# Side-chain swaps in a nanobody against UPF0235 protein BMS_0696

A helix-borne phenylalanine, with an aspartate directly beside it, marked the site studied here on UPF0235 protein BMS_0696 from Halobacteriovorax marinus. The binder was a nanobody of 122 residues. All structures and outcomes below reflect how a computer model judged the interface, and none was measured in a laboratory.

Target sequence: MQAYKIECSDSYLSFELNIWAKPGAKVEKSIVGDEGEIIIYIKERPIDGQANKAFIKYLAAQLSITKSSVSLSRGSKSRFKRFSFQFTFTDRKDFDYYFKKINLFLNND

Starting nanobody: QVQLVESGGGSAQPGGSLRLSCAVSGSTSNIIVMGWFRQAPGKQRELVARIFSLDGSTNYADSVKGRFTISRDNGWNTVYLQSNSLKPEDSAVYYCNVSKSTDIRINLYSYWGQGTQVTVSS

Here is the predicted structure of the unmutated complex.
């Protein structure tokens, strides 16, 4: 799994993920393909933006973050989608907190 | 790969100063943060200071704010910790650390030095 356009300071962390979207699946899961691509399966149908909202919800859940921290930046009508993530640090949720969550998600098995 | 070598440790009197250096070699592209951590006997390793490559912003543990300053050289090959007004509780092994953007793909991995001892007499 690869993160792109990583920016980090003492106050925030941001990055992008490219995913291959598989809506309408029977089971929700994520896997890493042979080329390092992220493939995400969700149950929601691929109509009227329902799938896009479901991908945002799934990604937010996997990282234990709010949906407002995740946005679709490209591929609204495509199976190849790019999502943007941005986290503003607090005393309790700082650089170390988010860095660990991201590494766990990108290396999930 | 990145290799880190700390230097500048040693003994100091209370109120004294030490300047720690960390030589960074190998592939230094994609570094997102450099930092110093310390570990005293019987305690967990704790953050001391870090500097972010994007904008040079810094982050310090409350216990060292105003006394310690993290910096790096113009060549991007060395990170420093200027440690002033030293106290006996600052005694620890100090470790240099680097995280790269490519390490986000590799679980919990970052580059650590071997450590340098700082001892402040009581």
């Amino acid at each position: 799994m690869q993160a792109y356009k990583i920016e980090c300071s003492d106050s925030y962390l941001s990055f992008e993920l490219n995913i291959w979207a598989k809506p309408g699946a029977k089971v929700e899961k994520s896997i890493v393909g042979d080329e390092g691509e992220i493939i995400i399966y969700i149950k929601e149908r691929p109509i009227d933006g329902q799938a896009n909202k479901a991908f945002i919800k799934y990604l937010a859940a996997q990282l234990s973050i709010t949906k407002s921290s995740v946005s679709l930046s490209r591929g609204s009508k495509s199976r190849f989608k790019r999502f943007s993530f941005q986290f503003t640090f607090t005393d309790r949720k700082d650089f170390d907190y988010y860095f660990k969550k991201i590494n766990l998600f990108l290396n999930n098995d | 790969q990145v290799q880190l070598v700390e230097s500048g440790g040693g003994s100091a009197q209370p109120g004294g100063s030490l300047r720690l250096s960390c030589a960074v070699s190998g592939s230094t592209s994609n570094i997102i943060v450099m930092g110093w951590f310390r570990q005293a006997p019987g305690k967990q390793r704790e953050l001391v200071a870090r500097i972010f490559s994007l904008d040079g912003s810094t982050n310090y543990a409350d216990s060292v704010k105003g006394r310690f300053t993290i910096s790096r050289d113009n060549g991007w090959n060395t990170v420093y910790l200027q440690s002033n007004s030293l106290k006996p509780e600052d005694s620890a092994v100090y470790y240099c650390n680097v995280s790269k953007s490519t390490d986000i793909r590799i679980n919990l991995y970052s580059y650590w030095g071997q450590g340098t001892q700082v001892t402040v007499s009581s």

Residues were numbered sequentially along each chain, without an antibody numbering scheme. At the outset, the target's Phe95 was met by the binder's Val33 in CDR1 and by Arg50 and Phe52 in CDR2. The rest of the CDR2 contacts followed the target's strand from Glu7 to the loop residue Asp10, while CDR3 reached its Ile6, Phe99 and Leu106. Each candidate was made from, and compared with, the best design up to that point, called the template.

## 1. L54E

Engineered into the starting design, the L54E swap loosened predicted binding. Leu54 in CDR2 had rested against the target's Glu7 and Cys8, and the candidate could not be placed reliably on the target. Glutamate would exchange a nonpolar contact for a negative charge near Glu7, a plausible cost in this template.

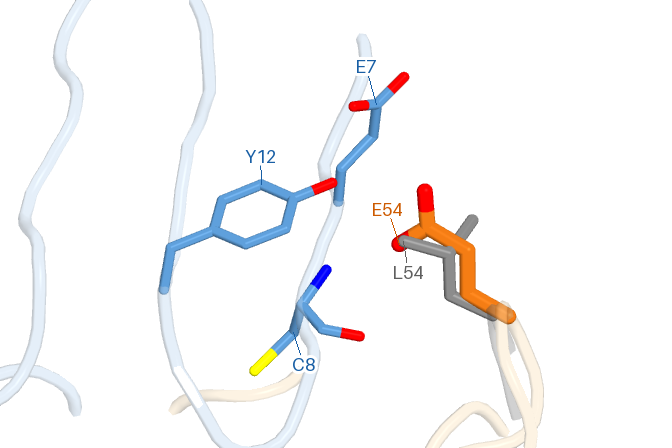
L54E near the target's Glu7, Cys8 and Tyr12, with the candidate overlaid on the earlier pose (old side chain gray, new side chain orange, target residues blue). Throughout, dashed lines are the polar contacts of just the one model drawn; only those that persist from model to model count as bonds in the text.

## 2. R50Y, L54V and I106L

With R50Y, L54V and I106L introduced, predicted affinity fell sharply, and no dependable pose remained. Arg50 had lain against the target's Phe95 while forming a salt bridge with Asp96, which an uncharged tyrosine cannot do. Valine shortened the side chain facing the target's Glu7 and Cys8, while Ile106 in CDR3 had only grazed its Asn103 and Asn107. The salt bridge was the likeliest loss, although the swaps were not separated.

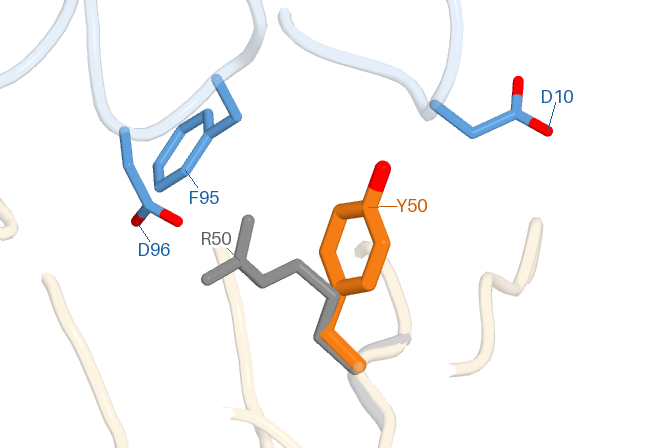
R50Y, overlaid on the earlier pose, with the target's Asp10, Phe95 and Asp96.

## 3. S57L

The effect of S57L was a large reduction in predicted binding. Ser57 in CDR2 had sat against the target's Asp10 and formed a hydrogen bond to its backbone; with leucine, the binding mode became uncertain. Leucine has no hydroxyl and needs more room, so it was probably a poor match for this close, polar contact.

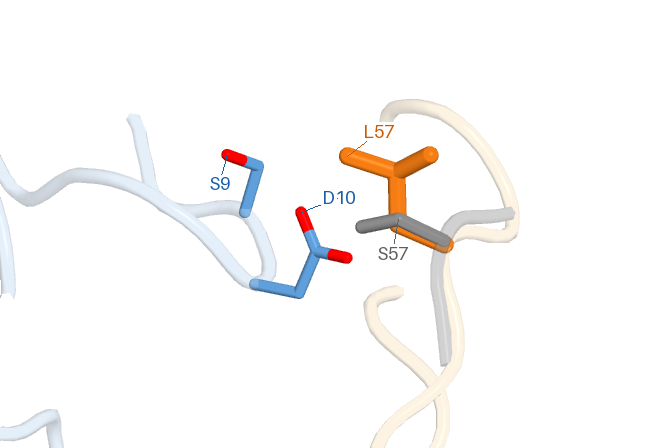
S57L beside the target's Ser9 and Asp10, superimposed on the earlier pose.

## 4. V33I, R50G and S101I

Built into the template, V33I, R50G and S101I greatly loosened predicted binding and left the complex poorly defined. Glycine removed the entire Arg50 side chain, which had engaged the target's Phe95 and Asp96. The isoleucines added bulk where Val33 had met the target's Phe95 and Ser101 its Ile6. Crowding could have contributed, but this result and that of candidate 2 were both consistent with a need for the arginine.

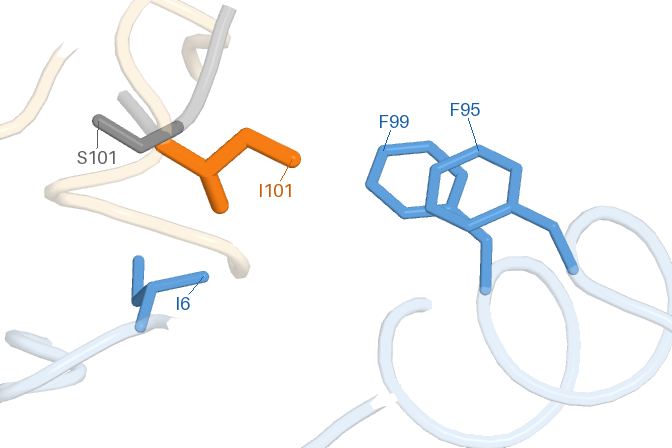
S101I with the target's Ile6, Phe95 and Phe99.

## 5. F52V

With F52V in place, computed affinity dropped steeply, and the nanobody had no reliable position on the target. The Phe52 ring had spanned the target's Cys8, Ser9, Asp10 and Phe95, touching strand, loop and helix at once. Valine is also nonpolar but much shorter, which suggested that the position needed the reach and flat face of the ring.

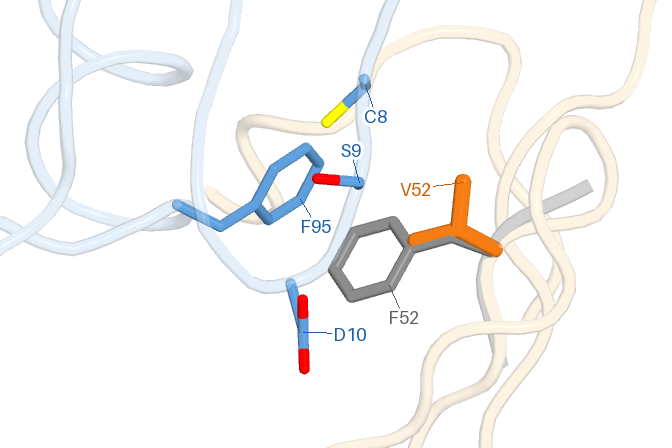
F52V, laid over the earlier pose, among the target's Cys8, Ser9, Asp10 and Phe95.

## 6. L54R, S57N and L108F

Together, L54R, S57N and L108F reduced predicted binding, leaving no trustworthy pose. Arginine at position 54 could in principle have paired with the target's Glu7, but no net benefit appeared. Asparagine put a larger polar group where Ser57 had bonded to the backbone of the target's Asp10. Phenylalanine enlarged Leu108 in CDR3, which had only brushed the target's Lys100 and Asn103. The loss could not be assigned to any one swap.

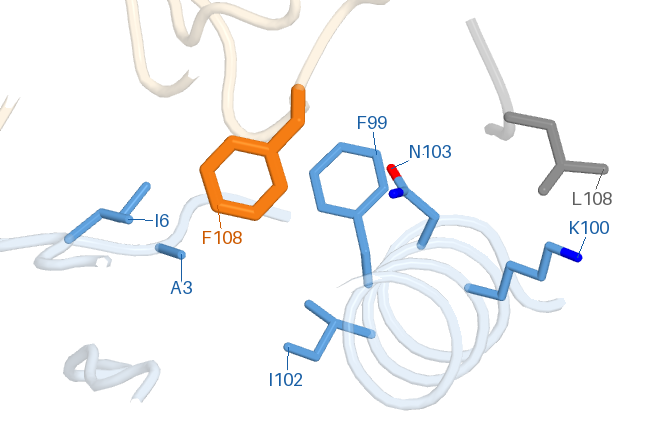
L108F on the earlier pose, with target residues including Phe99, Lys100 and Asn103.

## 7. L54V, S101G and I104L

Engineered into the template, L54V, S101G and I104L roughly preserved predicted binding, although the pose shifted. Val54 kept the contacts with the target's Glu7 and Cys8 and added Ser9. Gly101 scarcely reached the target's Ile6, and Leu104 left the nonpolar patch of Ile6, Phe99 and Leu106 for slight contact with Met1 and Gln2.

Elsewhere, the binder's Ser57 gained a hydrogen bond to the target's Asp10, and its Ile106 settled against Gln2 and Ala3. Gains and losses appeared to cancel, hinting that CDR3 could lie on the target in more than one way. The starting design remained the template.

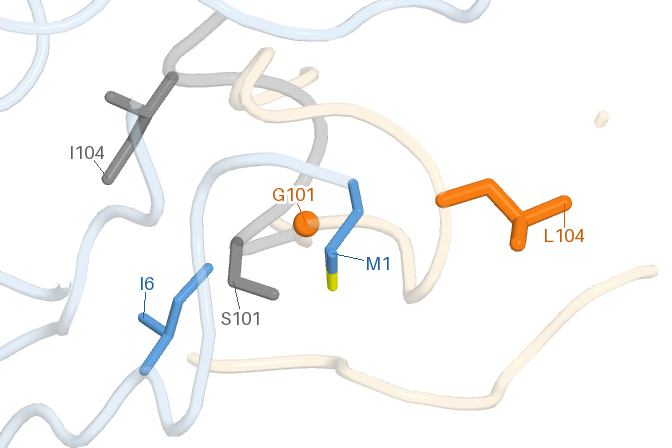
I104L and S101G near the target's Met1 and Ile6, with the old binder laid onto the new pose.

## 8. S57Y, I104V and N107D

With S57Y, I104V and N107D introduced, predicted affinity fell a long way, and the pose was unresolved. Tyrosine placed a bulky ring at the close contact with the target's Asp10. Valine trimmed the side chain that had covered the target's Ile6, Phe99 and Leu106, and aspartate added a charge where the binder had lightly touched the target's Asn103 and Asn107. Given candidate 3, the loss of Ser57 may have been sufficient, but it was not isolated here.

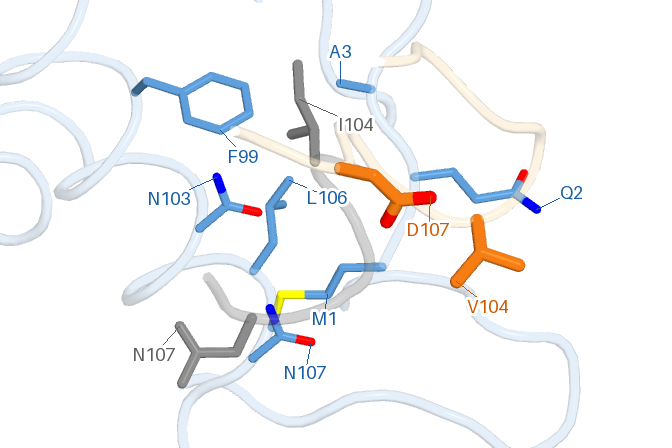
I104V and N107D, superimposed on the earlier pose, with target residues including Phe99, Asn103, Leu106 and Asn107.

## 9. S57D

On its own, S57D reduced predicted binding and gave no convincing pose. Aspartate cannot ordinarily donate a hydrogen bond as the serine hydroxyl can, and its charge would face that of the target's Asp10. Leucine, asparagine, tyrosine and aspartate had now all appeared at position 57 in poorer candidates, suggesting a preference for a small hydroxyl side chain.

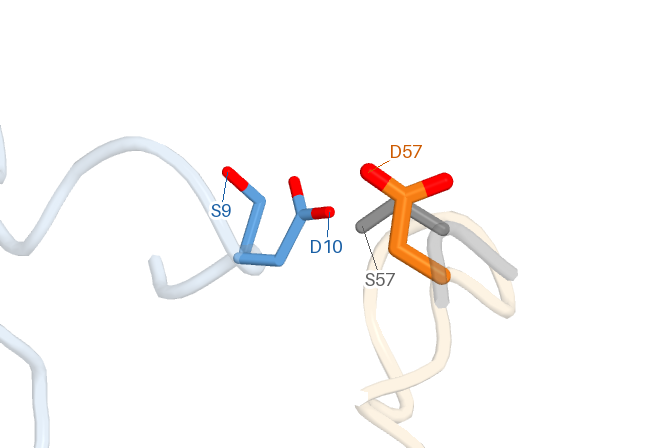
S57D next to the target's Ser9 and Asp10.

## 10. F52Y, D55G and L108K

Placed in the template, F52Y, D55G and L108K loosened predicted binding, and the interface could not be modelled with confidence. Tyrosine kept the ring at position 52 but added a hydroxyl, which may have fitted badly between the target's Cys8 and Phe95. Glycine removed a marginal contact with the target's Ser9 and probably made CDR2 more flexible. Lysine brought a positive charge near the target's Lys100. Any of these could have been responsible.

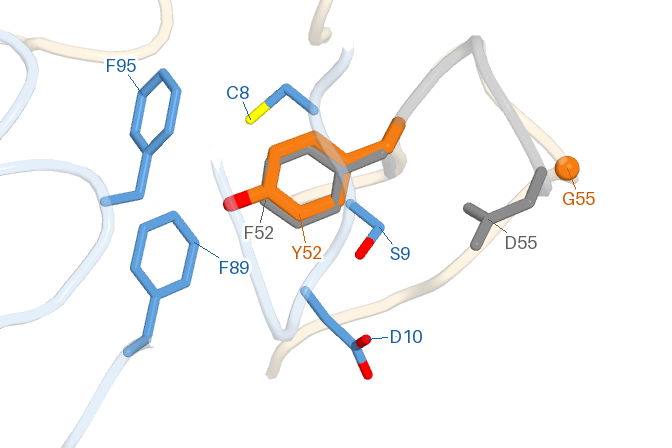
F52Y and D55G, overlaid on the earlier pose, with the target's Cys8, Ser9, Asp10, Phe89 and Phe95.

## 11. T102D

With T102D introduced, predicted affinity rose. Neither threonine nor aspartate at this CDR3 position made persistent contact with the target, so the contacts did not explain the gain. An effect on the shape of the loop was possible. The candidate became the template.

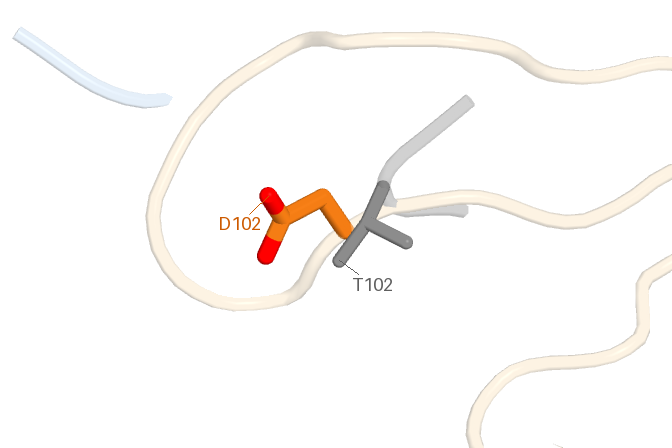
T102D, with no target residue near enough to be drawn.

## 12. D103P

The D103P swap boosted predicted binding. Asp103 in CDR3 had made no lasting contact, whereas proline lay against the target's Gln2 and Tyr4. The binder's Ser101 also came to rest on Tyr4, its Asp102 formed a backbone hydrogen bond to that residue, and its Asp55 met the target's Ser9. Proline restricts the backbone and may have held CDR3 in a shape suited to the target's first strand. The swap was carried forward along with T102D.

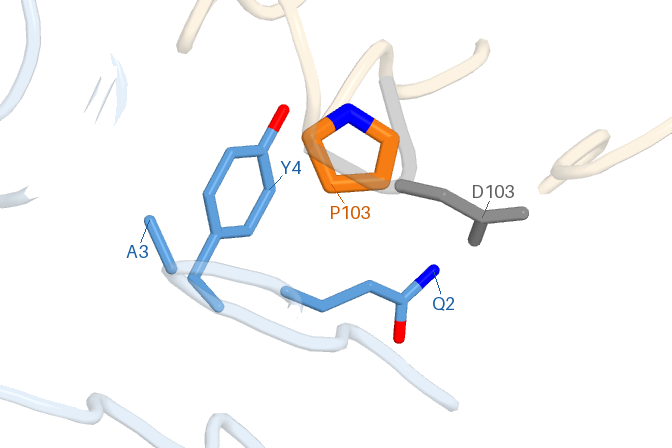
D103P with the target's Gln2, Ala3 and Tyr4, with the old binder laid onto the new pose.

## 13. I32L, S99V and Y109I

Engineered into the template, I32L, S99V and Y109I tightened predicted binding. In CDR1, Leu32 kept the contact with the target's Ile6 but gave up Cys8 and Phe95. In CDR3, Val99 touched the target's Phe95 and Phe99 as serine had, now with a nonpolar side chain better matched to the rings. Ile109 lost the faint contact that tyrosine had made with the target's Phe99.

The binder's Arg105 gained a backbone hydrogen bond to the target's Tyr4, and its Ile106 moved from the target's Val32 to Phe15 and Phe105. The binder's Asp55 and Pro103 lost their contacts with Ser9 and Gln2, respectively. Better nonpolar burial may have driven the gain, though no single swap could be credited. All three were carried forward.

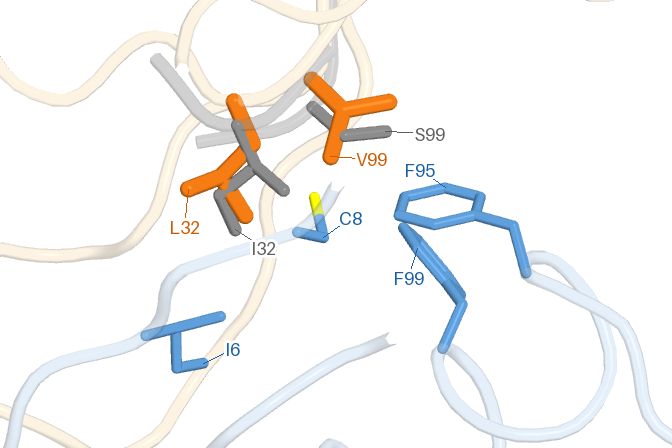
I32L and S99V with the target's Ile6, Cys8, Phe95 and Phe99.

## 14. L54E

With L54E introduced into this later template, predicted affinity held about steady. Glu54 still touched the target's Glu7, despite their like charges, but no longer reached Cys8, and the binder's Asn59 lost contact with the target's Asp10. The same swap had been costly in candidate 1, so the remodelled CDR3 interface may have made this position less critical. The swap was not retained.

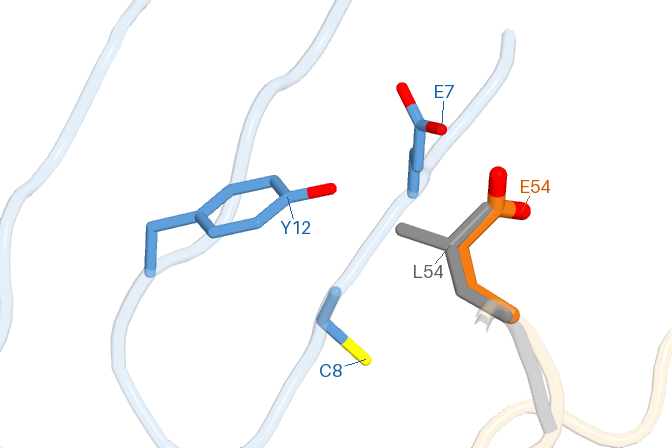
L54E near the target's Glu7, Cys8 and Tyr12.

## 15. N107G

The effect of N107G was to reduce predicted binding. The binder's Asn107 in CDR3 had only skimmed the target's Tyr4 and Asn103, and glycine formed a new backbone hydrogen bond to Tyr4. However, the binder's Arg105 lost its own bond to Tyr4, and its Ile106 left the target's Phe15 and Ile38 while gaining Leu106. Glycine's flexibility probably let the loop slip from a better arrangement, showing how a residue with little direct contact could still matter.

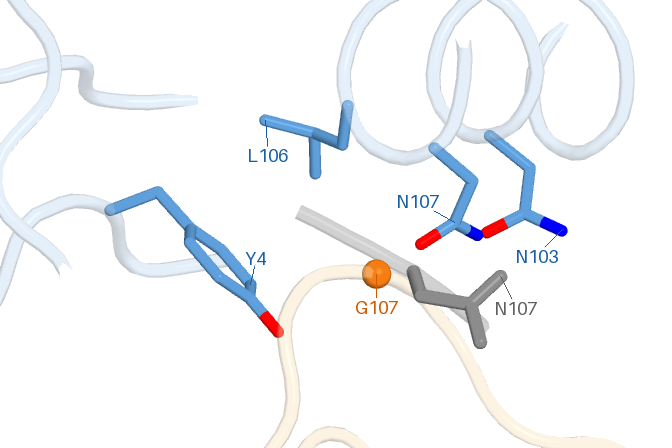
N107G with the target's Tyr4, Asn103, Leu106 and Asn107.

## 16. L54E, I106T and N107G

Combined in the template, L54E, I106T and N107G loosened predicted binding severely. Glu54 again lay near the like charge of the target's Glu7, and Gly107 replaced Arg105 as a backbone partner of the target's Tyr4. The binder's Ile106 had nestled among the target's Tyr4, Phe15, Ile38 and Phe105, whereas the smaller, more polar threonine touched Val32 and Leu106 instead.

The binder's Leu108 and Ser110 also lost the target's Ile102 and Phe99, respectively, although Pro103 regained Gln2. Vacating the nonpolar cluster probably deepened the loss seen with N107G alone, but I106T was not tested separately.

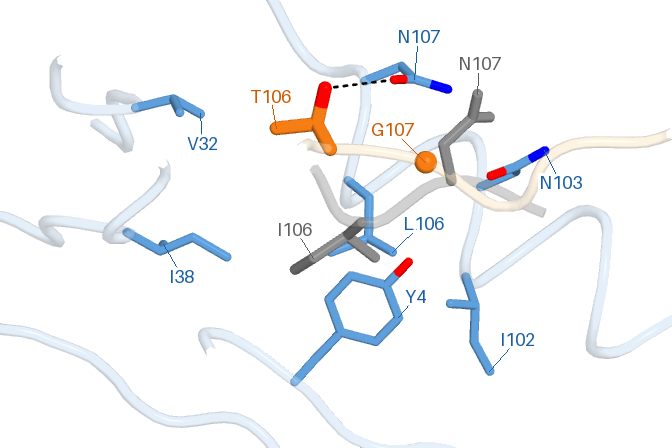
I106T and N107G with target residues including Tyr4, Val32, Ile38 and Leu106.

## 17. L54E, N107G and S110Q

With L54E, N107G and S110Q introduced, computed affinity fell sharply. Gln110 in CDR3 touched the target's Phe99 as serine had, while Glu54 stayed near the charge of the target's Glu7 without resting against it. Gly107 again bonded to the target's Tyr4 at the expense of Arg105. The binder's Ile106 lost the target's Phe15, and its Val99 lost Phe95. The larger glutamine may have displaced the loop further, or the other swaps may have been more harmful together than apart.

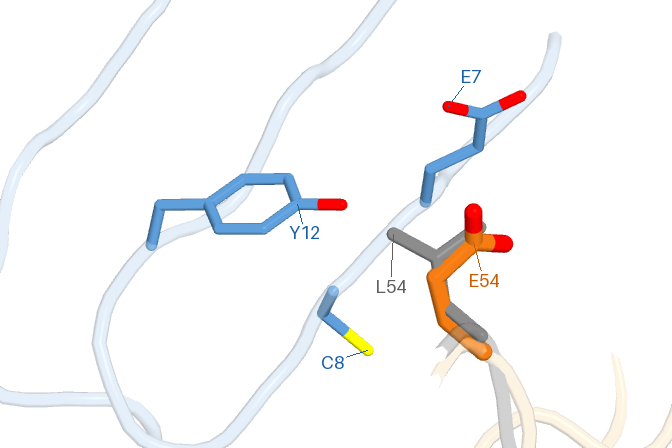
L54E beside the target's Glu7, Cys8 and Tyr12.

## 18. L54F, I104W and L108D

The net effect of L54F, I104W and L108D was a large reduction in predicted binding, with no reliable pose. In this template, Leu108 had covered the target's Ile6, Phe99 and Ile102 and made a backbone hydrogen bond to Asn103. Aspartate would bury a charge in that nonpolar patch, the most plausible cause of the loss. Added bulk could also have contributed, from Phe54 beside the target's Glu7 and Cys8 or from Trp104, where isoleucine had only grazed the target's Tyr4, Glu35 and Gly36.

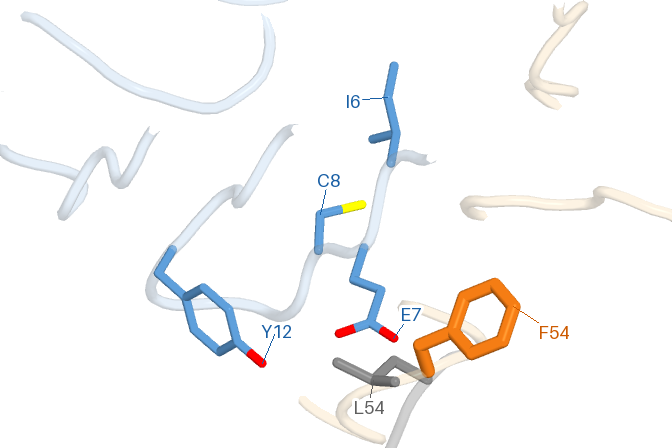
L54F, laid over the earlier pose, with the target's Ile6, Glu7, Cys8 and Tyr12.

## Best design and the preferences of the site

Candidate 13 was the best design overall, carrying I32L, S99V, T102D, D103P and Y109I. Its interface was modelled with confidence, and its predicted binding was far better than that of the starting nanobody.

Final sequence: QVQLVESGGGSAQPGGSLRLSCAVSGSTSNILVMGWFRQAPGKQRELVARIFSLDGSTNYADSVKGRFTISRDNGWNTVYLQSNSLKPEDSAVYYCNVVKSDPIRINLISYWGQGTQVTVSS

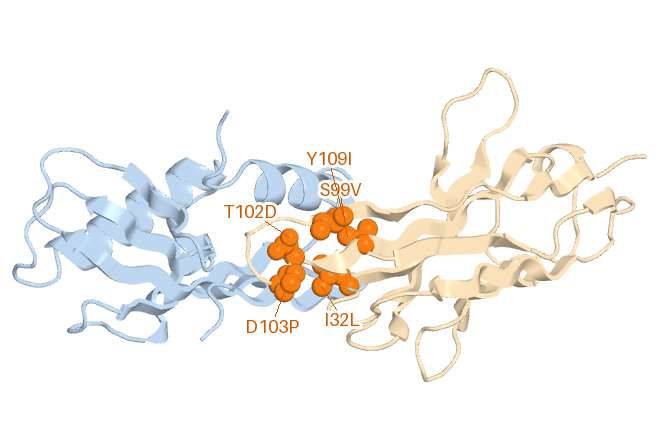
The final complex, with the target in pale blue, the binder in pale orange and the side chains that differ from the start as orange spheres.

In CDR2, the predictions favored keeping the original anchors. These were an aromatic ring at position 52 between the target's Cys8 and Phe95, and a small hydroxyl at position 57 against its Asp10. Arginine at position 50, paired with the target's Asp96, also appeared important, though it was only replaced alongside other swaps. Position 54 was more tolerant, but no candidate that replaced its leucine did better.

Elsewhere, the predictions favored aliphatic side chains on the target's nonpolar surface. The binder's Leu32 met Ile6, its Val33 and Val99 met Phe95, and its Leu108 covered Ile6, Phe99 and Ile102. Its Ile106 sat among the target's Tyr4, Phe15, Ile38 and Phe105. Aspartate at position 102 and proline at 103 suited a CDR3 that bonded to the target's Tyr4 through the backbone at positions 102 and 105.

The predictions disfavored a small side chain at position 52, bulk or negative charge at 57, and glycine at 107. On the weaker evidence of combined swaps, they also argued against removing the positive charge at 50 or placing polar or charged side chains at 106 and 108.